Q: Which surface of the target does this binder cover?

A: The target is a bacterial DUF3764 domain-containing protein, and the binder, a 93-residue minibinder, covers one face and an edge of its beta sheet. The binder's first helix lies across the face, while its fifth strand pairs with the edge. All structures and binding effects here come from computation, not from measurement.

Q: The target's sequence is: MEIFFIAKFTCSYNEWKSVYDGDLELRKQFMKDDLVGKVNENTAMIKATITDPEKMEKVMSERIPEIAPKLGLEHEIYTLTKMNNE

The starting binder, our first incumbent, is: MLKFKVLMTKDSDDKVTFVARDEDGEEILSLVYDLDENGITDLEDIAEYFIAHMVSQESELFSEGSSAEFSFYDEDGNLLIALHLEYIAKISQ

Backbone model:
Amino acid sequence: MEIFFIAKFTCSYNEWKSVYDGDLELRKQFMKDDLVGKVNENTAMIKATITDPEKMEKVMSERIPEIAPKLGLEHEIYTLTKMNNE
Amino acid sequence: MLKFKVLMTKDSDDKVTFVARDEDGEEILSLVYDLDENGITDLEDIAEYFIAHMVSQESELFSEGSSAEFSFYDEDGNLLIALHLEYIAKISQ
């Protein structure tokens, strides 16, 4: 299942990206093939294939409270589905 | 559900301009994307990256309970890709 995240933070993009990159071992438990795009200094896009939605909920519920106050971090979560217009 | 048409104009080998319009024809967002500078080159990924800009700039339109359809066209009017965006959740402190 592909999930589309919009990460919003009050820290710099580079600070957010450093934390994001450092959490690879945590992310591998529930996602693969992540693509990160810098939208602006305070916003990033993350697209990924979620391999374990229940694990994602558990890991994020434990990790986000640890880092969100330091980074001013919020996530908005969407699905993006390719449409067939045949 | 919201509906947007996005015109993709190839400005050069390395640059694409996106212009998103609503159903009334009003321009919502314009973005110049540099393929060399950003590194994302796949059409679907570029389209999704544009949607990230739309959602970030127009956050009130894409909040809880919202959904949107984005149809991307070339200069000749050909549909290149269509994507359905659906809000799931917000995670915050």

Each design mutates the incumbent, the best binder so far. In the binder's helix, A52 touches target M45; in its strand, L85 touches target F4, Y78 and L80. Do A52->Y and L85->I reduce affinity?

A: Yes, predicted affinity falls sharply, and the complex cannot be modelled reliably. Tyrosine may be too bulky, or isoleucine the wrong shape, but this design cannot separate them.

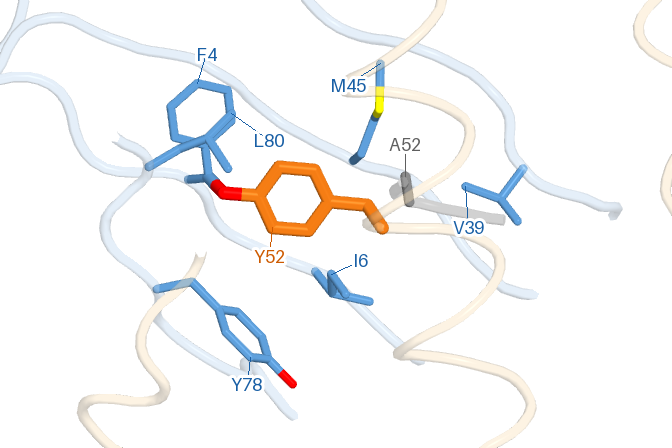
A52->Y near target F4, M45 and Y78, with the old side chain gray, the new one orange and target residues blue. Here and below, any dashes link polar atoms that lie close in one sampled model; the discussion ignores those that don't recur across predictions.

Q: The binder's loop residue F62 hydrogen-bonds through its backbone to target Y78. Its strand residue I91 pairs with target H75 and touches I77. Which direction does affinity move with F62->M and I91->W?

A: Downward, in the prediction. M62 rests against Y78 without the hydrogen bond, and W91 additionally reaches target M56, M60 and I64. Extra contact evidently need not mean a better fit, though either mutation could be responsible.

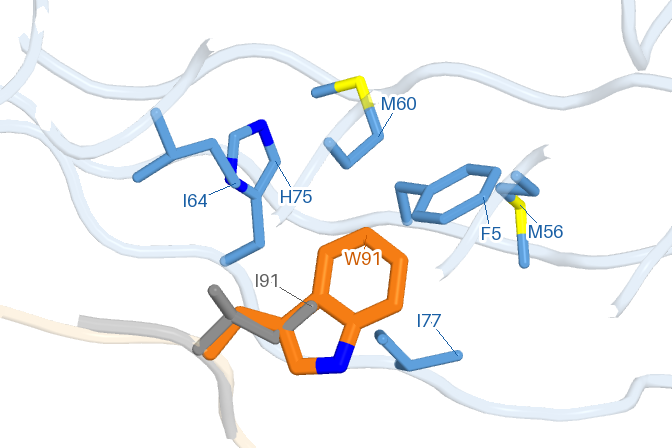
I91->W with target M56, M60, I64, H75 and I77.

Q: Back to the binder's A52, against target M45. Good or bad for binding: A52->V alone?

A: Bad, as modelled. Valine adds target F4 and I6, while the binder's I51 loses F4. A branched side chain may crowd the helix against the sheet. A need for small size here would also fit the tyrosine design.

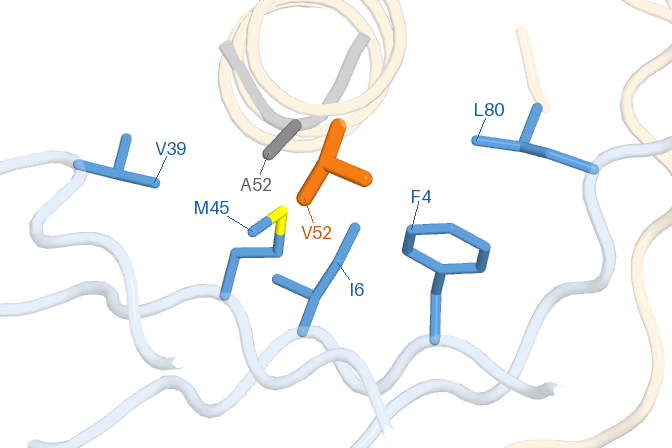
A52->V with target F4, I6 and M45.

Q: On the binder's strand, Y87 touches target Y78 and A89 pairs with target I77. Would Y87->N with A89->K be a step backward?

A: Yes, predicted binding worsens. K89 gains a salt bridge to target E57 and contact with I77, and N87 still touches Y78. Losing the aromatic ring may outweigh the new charge pair, but neither mutation is isolated.

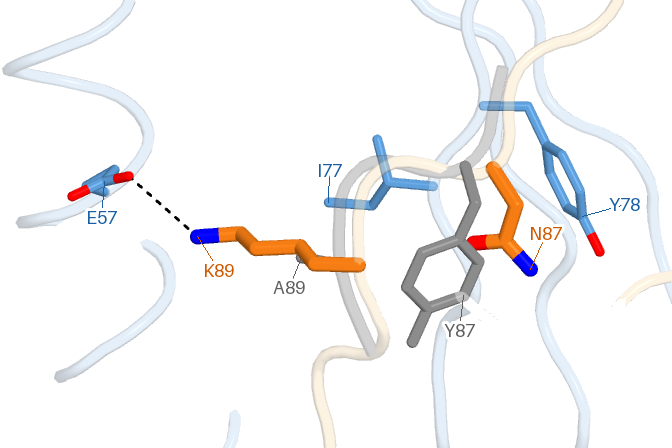
Y87->N and A89->K with target E57, I77 and Y78.

Q: The binder's H84 pairs with target T81 and touches M83. Does H84->N reduce affinity?

A: No, computed affinity seems steady. Asparagine keeps both interactions. Strand pairing uses backbone atoms, which probably explains why the ring is dispensable.

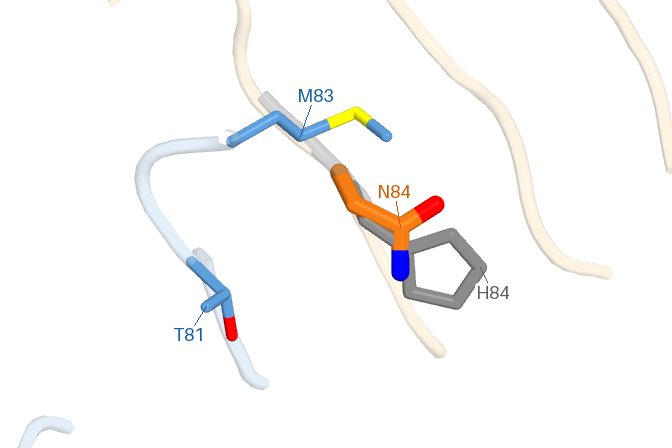
H84->N with target T81 and M83.

Q: The binder's A82 pairs with and touches target M83, and I91 meets target H75 and I77. Which direction does affinity move with A82->L and I91->V?

A: Nowhere; the prediction stays about level. Leucine finds no new partner, and valine lets go of I77, but both keep their backbone bonds. These ends of the strand appear tolerant.

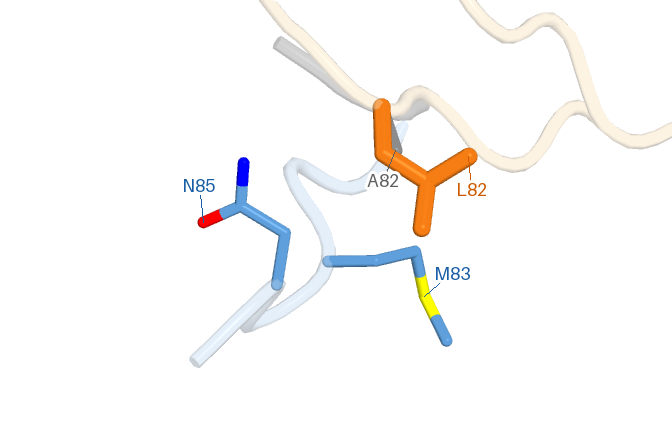
A82->L with target M83 and N85.

Q: The binder's helix residue V55 touches target Y78, and its strand residue I81 touches target K82. Good or bad for binding: V55->A with I81->L?

A: Bad, by the prediction. L81 keeps K82, whereas A55 only grazes target I6, K8 and Y78. Underfilling that largely hydrophobic patch is the likelier cause, though the mutations come together.

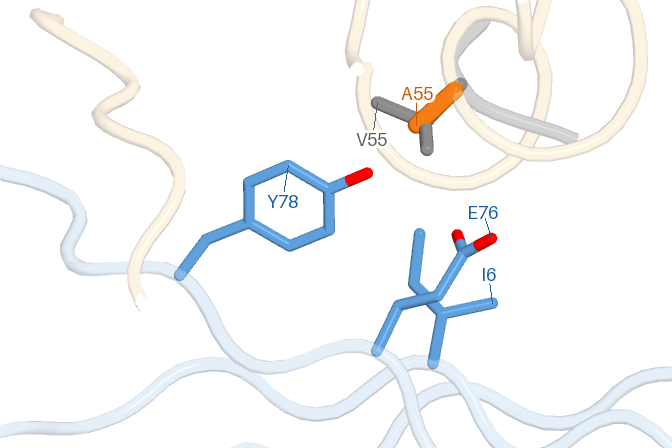
V55->A with target I6, E76 and Y78.

Q: The binder's A89 pairs with target I77, which I91 touches while pairing with H75. Would A89->R with I91->A be a step backward?

A: No, more like standing still, computationally. R89 forms a salt bridge with target E57 and touches I77, while A91 keeps only its backbone pairing. Gain and loss may cancel, or both may be minor. Tolerance of a positive charge here casts more suspicion on the earlier Y87->N.

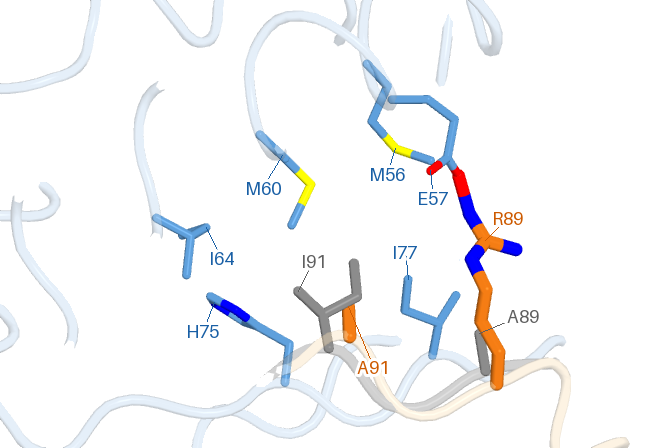
A89->R and I91->A with target E57, H75 and I77.

Q: The binder's E86 pairs with target T79, and K90 forms a salt bridge with target E74. Do E86->N and K90->N reduce affinity?

A: No, modelled affinity seems steady. N86 adds a hydrogen bond to T79, and N90 gives up the salt bridge. Water competes for polar groups at a surface, so both changes may be worth little.

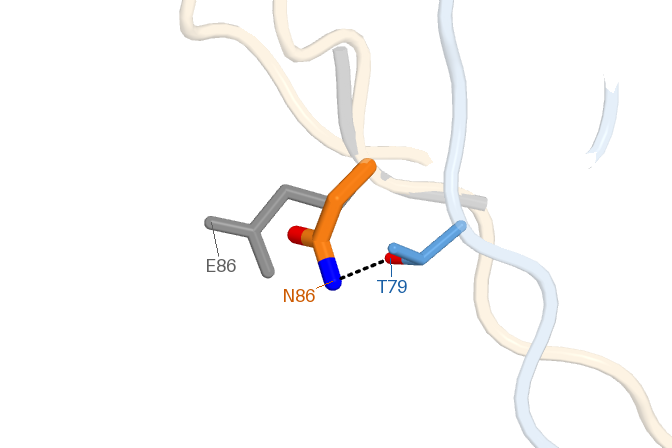
E86->N with target T79.

Q: The binder's Y87 touches target Y78, and I91 meets target H75 and I77. Which direction does affinity move with Y87->H and I91->V?

A: It is predicted to stay put. H87 still touches Y78; V91 loses I77, which the binder's A89 now contacts. Histidine, unlike asparagine, retains an aromatic ring, which may be what this position needs.

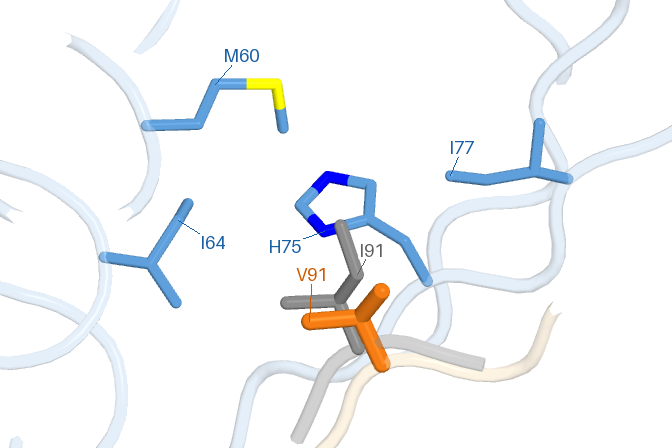
I91->V with target H75 and I77.

Q: The binder's helix residue H53 touches target V39. Its strand residue I88 pairs with target I77 and lies against I77, Y78 and T79. Good or bad for binding: H53->M with I88->F?

A: Bad, as computed. Both new residues keep the same partners, so the contacts do not explain the decline.

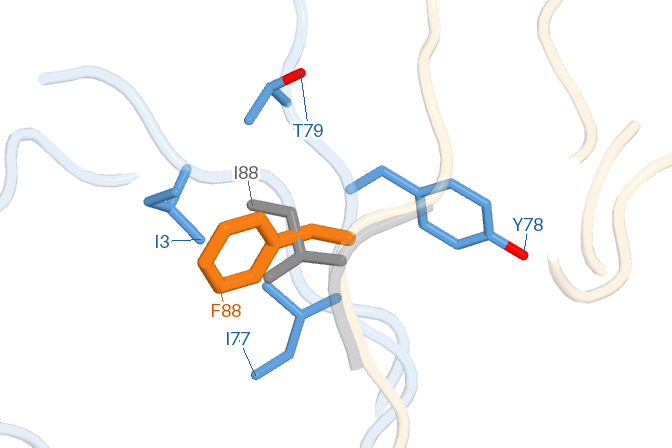
I88->F with target I3, I77, Y78 and T79.

Q: The binder's helix residue S56 only skims target I6, V39 and T43, and E86 pairs with target T79. Would S56->T with E86->H be a step backward?

A: No, a predicted step forward, and this design becomes the incumbent. T56 settles against V39 and T43, while H86 keeps the backbone pairing. The binder's V55 gains target I6 and Y87 gains E76, although I51 and L85 lose F4. Threonine's extra methyl plausibly fills a gap, but removing the charge at 86 could also contribute.

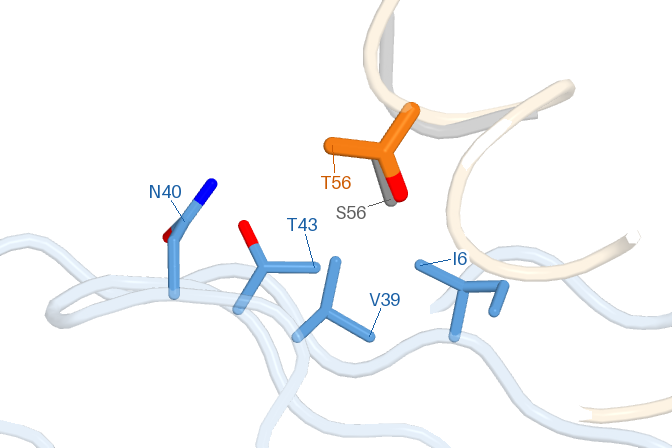
S56->T with target I6, V39 and T43.

Q: In this incumbent, L85 touches target Y78 and L80. Does L85->T reduce affinity?

A: Yes, predicted affinity decreases. Threonine makes only marginal contact with target T79 and L80 and no longer reaches Y78. Being shorter and more polar, it probably leaves this hydrophobic surface poorly covered. The earlier isoleucine also branches near the backbone, so leucine's shape may matter too.

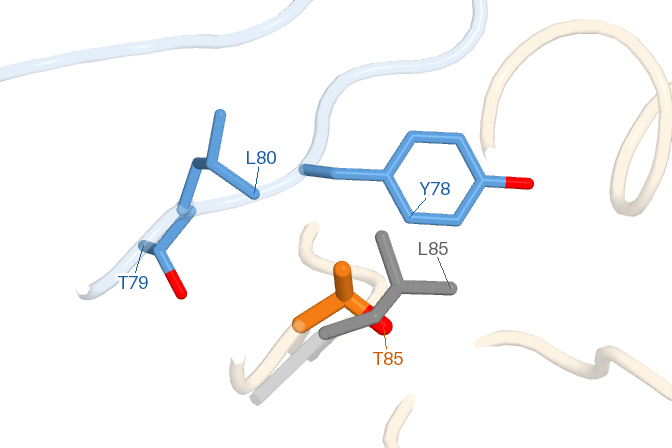
L85->T with target Y78, T79 and L80.

Q: The binder's K90 still has its salt bridge to target E74. Which direction does affinity move with K90->A?

A: Nowhere much, in the model. Alanine loses the bridge and merely brushes target H75 and E76. Together with the asparagine design, this suggests the charge pair contributes little.

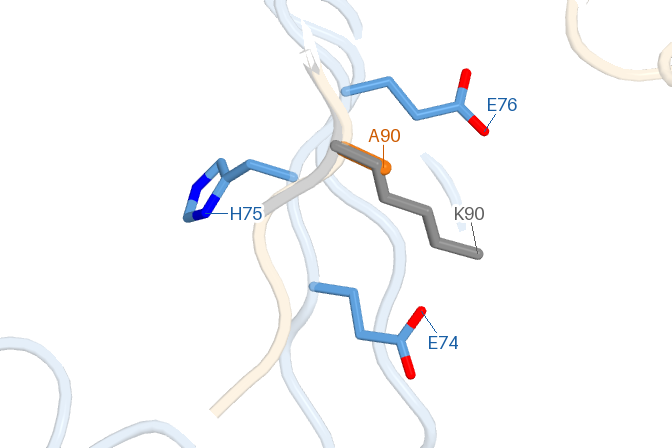
K90->A with target E74, H75 and E76.

Q: In the binder's helix, E48 touches target L80 and forms a salt bridge with K47, but also lies near the negatively charged target E2. V55 touches target I6 and Y78. Good or bad for binding: E48->A with V55->I?

A: Good, according to the prediction, and both mutations enter the incumbent. A48 touches target F4 and K47, and I55 extends to F4 while keeping I6 and Y78. The binder's L85 regains F4, and L83 replaces I51 against target L80. Relief of charge repulsion and fuller burial of F4 are both plausible reasons, and the credit cannot be divided.

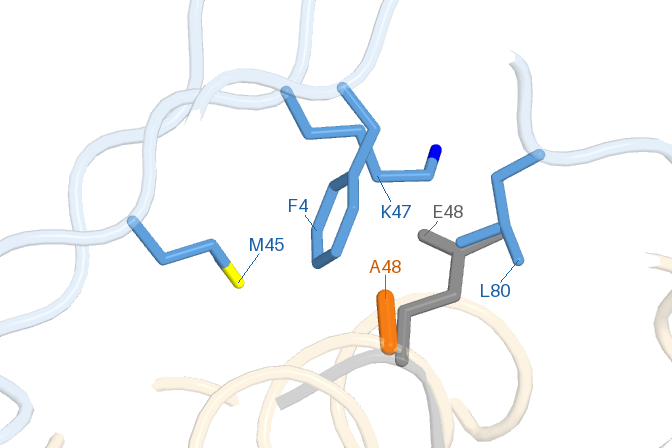
E48->A with target F4, M45, K47 and L80.

Q: The binder's A48 now sits against target F4 and K47. Would A48->F be a step backward?

A: Yes, computed binding worsens. Phenylalanine touches K47 and L80 but not F4, and the binder's L85 loses F4 too. Glutamate at 48 also reaches L80 instead of F4, so longer side chains may hinder close packing here.

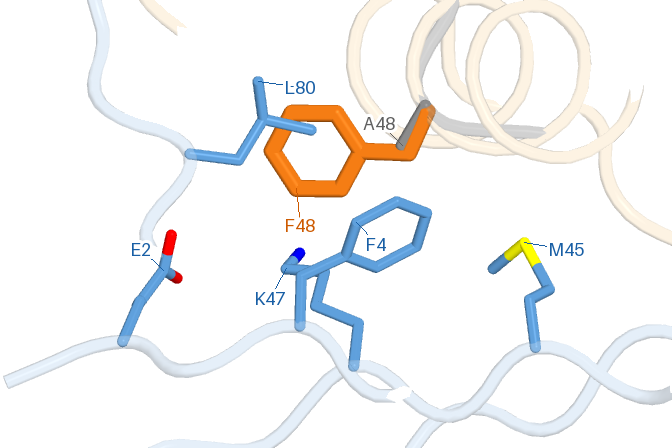
A48->F with target F4, K47 and L80.

Q: The binder's S92, in the loop just past the strand, touches target E74. Does S92->P reduce affinity?

A: No, predicted affinity increases, making this the incumbent. Proline touches the same E74, so contacts offer no explanation. Its ring restricts the backbone and may steady the end of the paired strand.

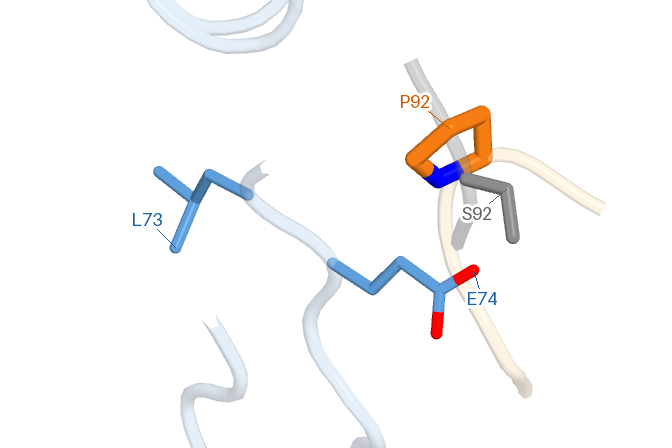
S92->P with target L73 and E74.

Q: The binder's T56 rests against target V39 and T43. Which direction does affinity move with T56->V?

A: It stays about where it is, as modelled. Valine has nearly the same shape and keeps both contacts, suggesting that filling the space matters more than the hydroxyl. The incumbent keeps threonine.

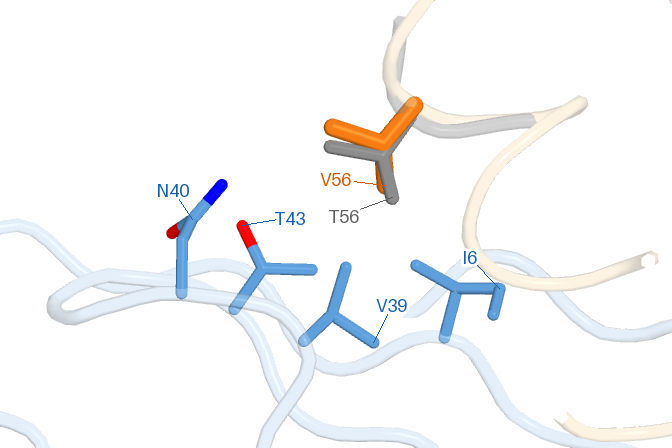
T56->V with target V39 and T43.

Q: The binder's I88 pairs with target I77 and lies along I77, Y78 and T79. Good or bad for binding: I88->Q?

A: Neither good nor bad, in the prediction. Glutamine preserves those interactions and adds a hydrogen bond to T79. The position apparently accepts a polar side chain, and the incumbent keeps isoleucine.

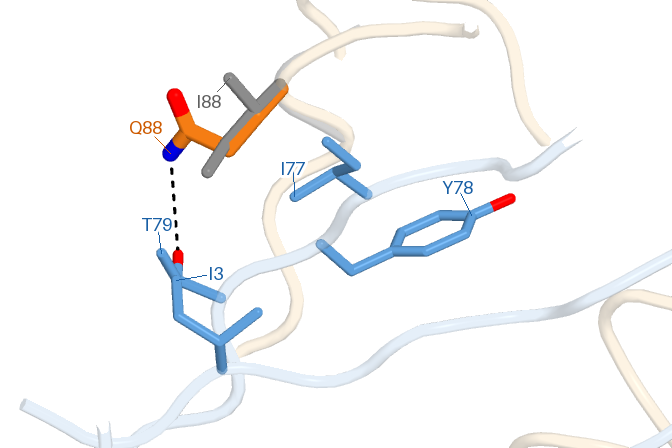
I88->Q with target I77, Y78 and T79.

Q: Which design is best overall?

A: The one carrying E48->A, V55->I, S56->T, E86->H and S92->P. It is predicted to bind far better than the starting binder, and its interface is modelled with confidence.

Its sequence is: MLKFKVLMTKDSDDKVTFVARDEDGEEILSLVYDLDENGITDLEDIAAYFIAHMITQESELFSEGSSAEFSFYDEDGNLLIALHLHYIAKIPQ

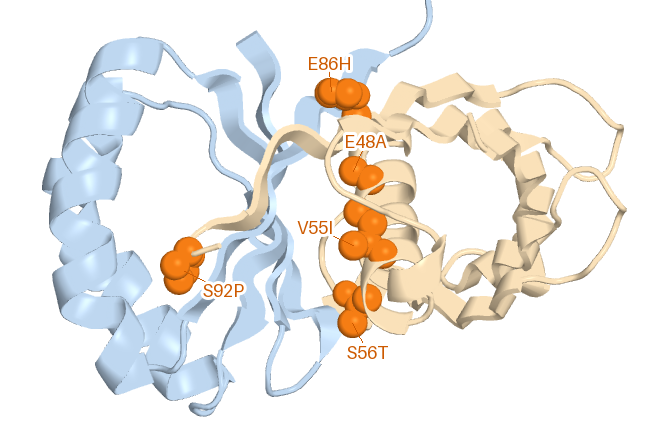
The whole final complex, with the target pale blue, the binder pale orange and side chains that differ from the start as orange spheres.

Q: What does this target want from a binder?

A: The predictions favor a strand paired along the target's edge from H75 to M83, plus closely fitted hydrophobic cover over target F4, I6, M45, Y78 and L80. In the binder, that means alanine at 48 and 52, isoleucine at 55, leucine at 85, and threonine or valine at 56, against target V39 and T43. They also favor proline at 92 and probably an aromatic ring at 87.

Binder positions 82, 84, 88, 90 and 91 accept some substitutions with their contribution apparently intact, and salt bridges to target E57 or E74 show no clear predicted benefit. Binder Y49 against target G37, K38 and M45, and D45 against target K47, stay in the interface but are untested.

The predictions argue against bulk at binder positions 48 and 52 and a short polar residue at 85. Less certainly, since these changes come paired with others, they disfavor shrinking 55, tryptophan at 91, and a negative charge at 48 beside target E2.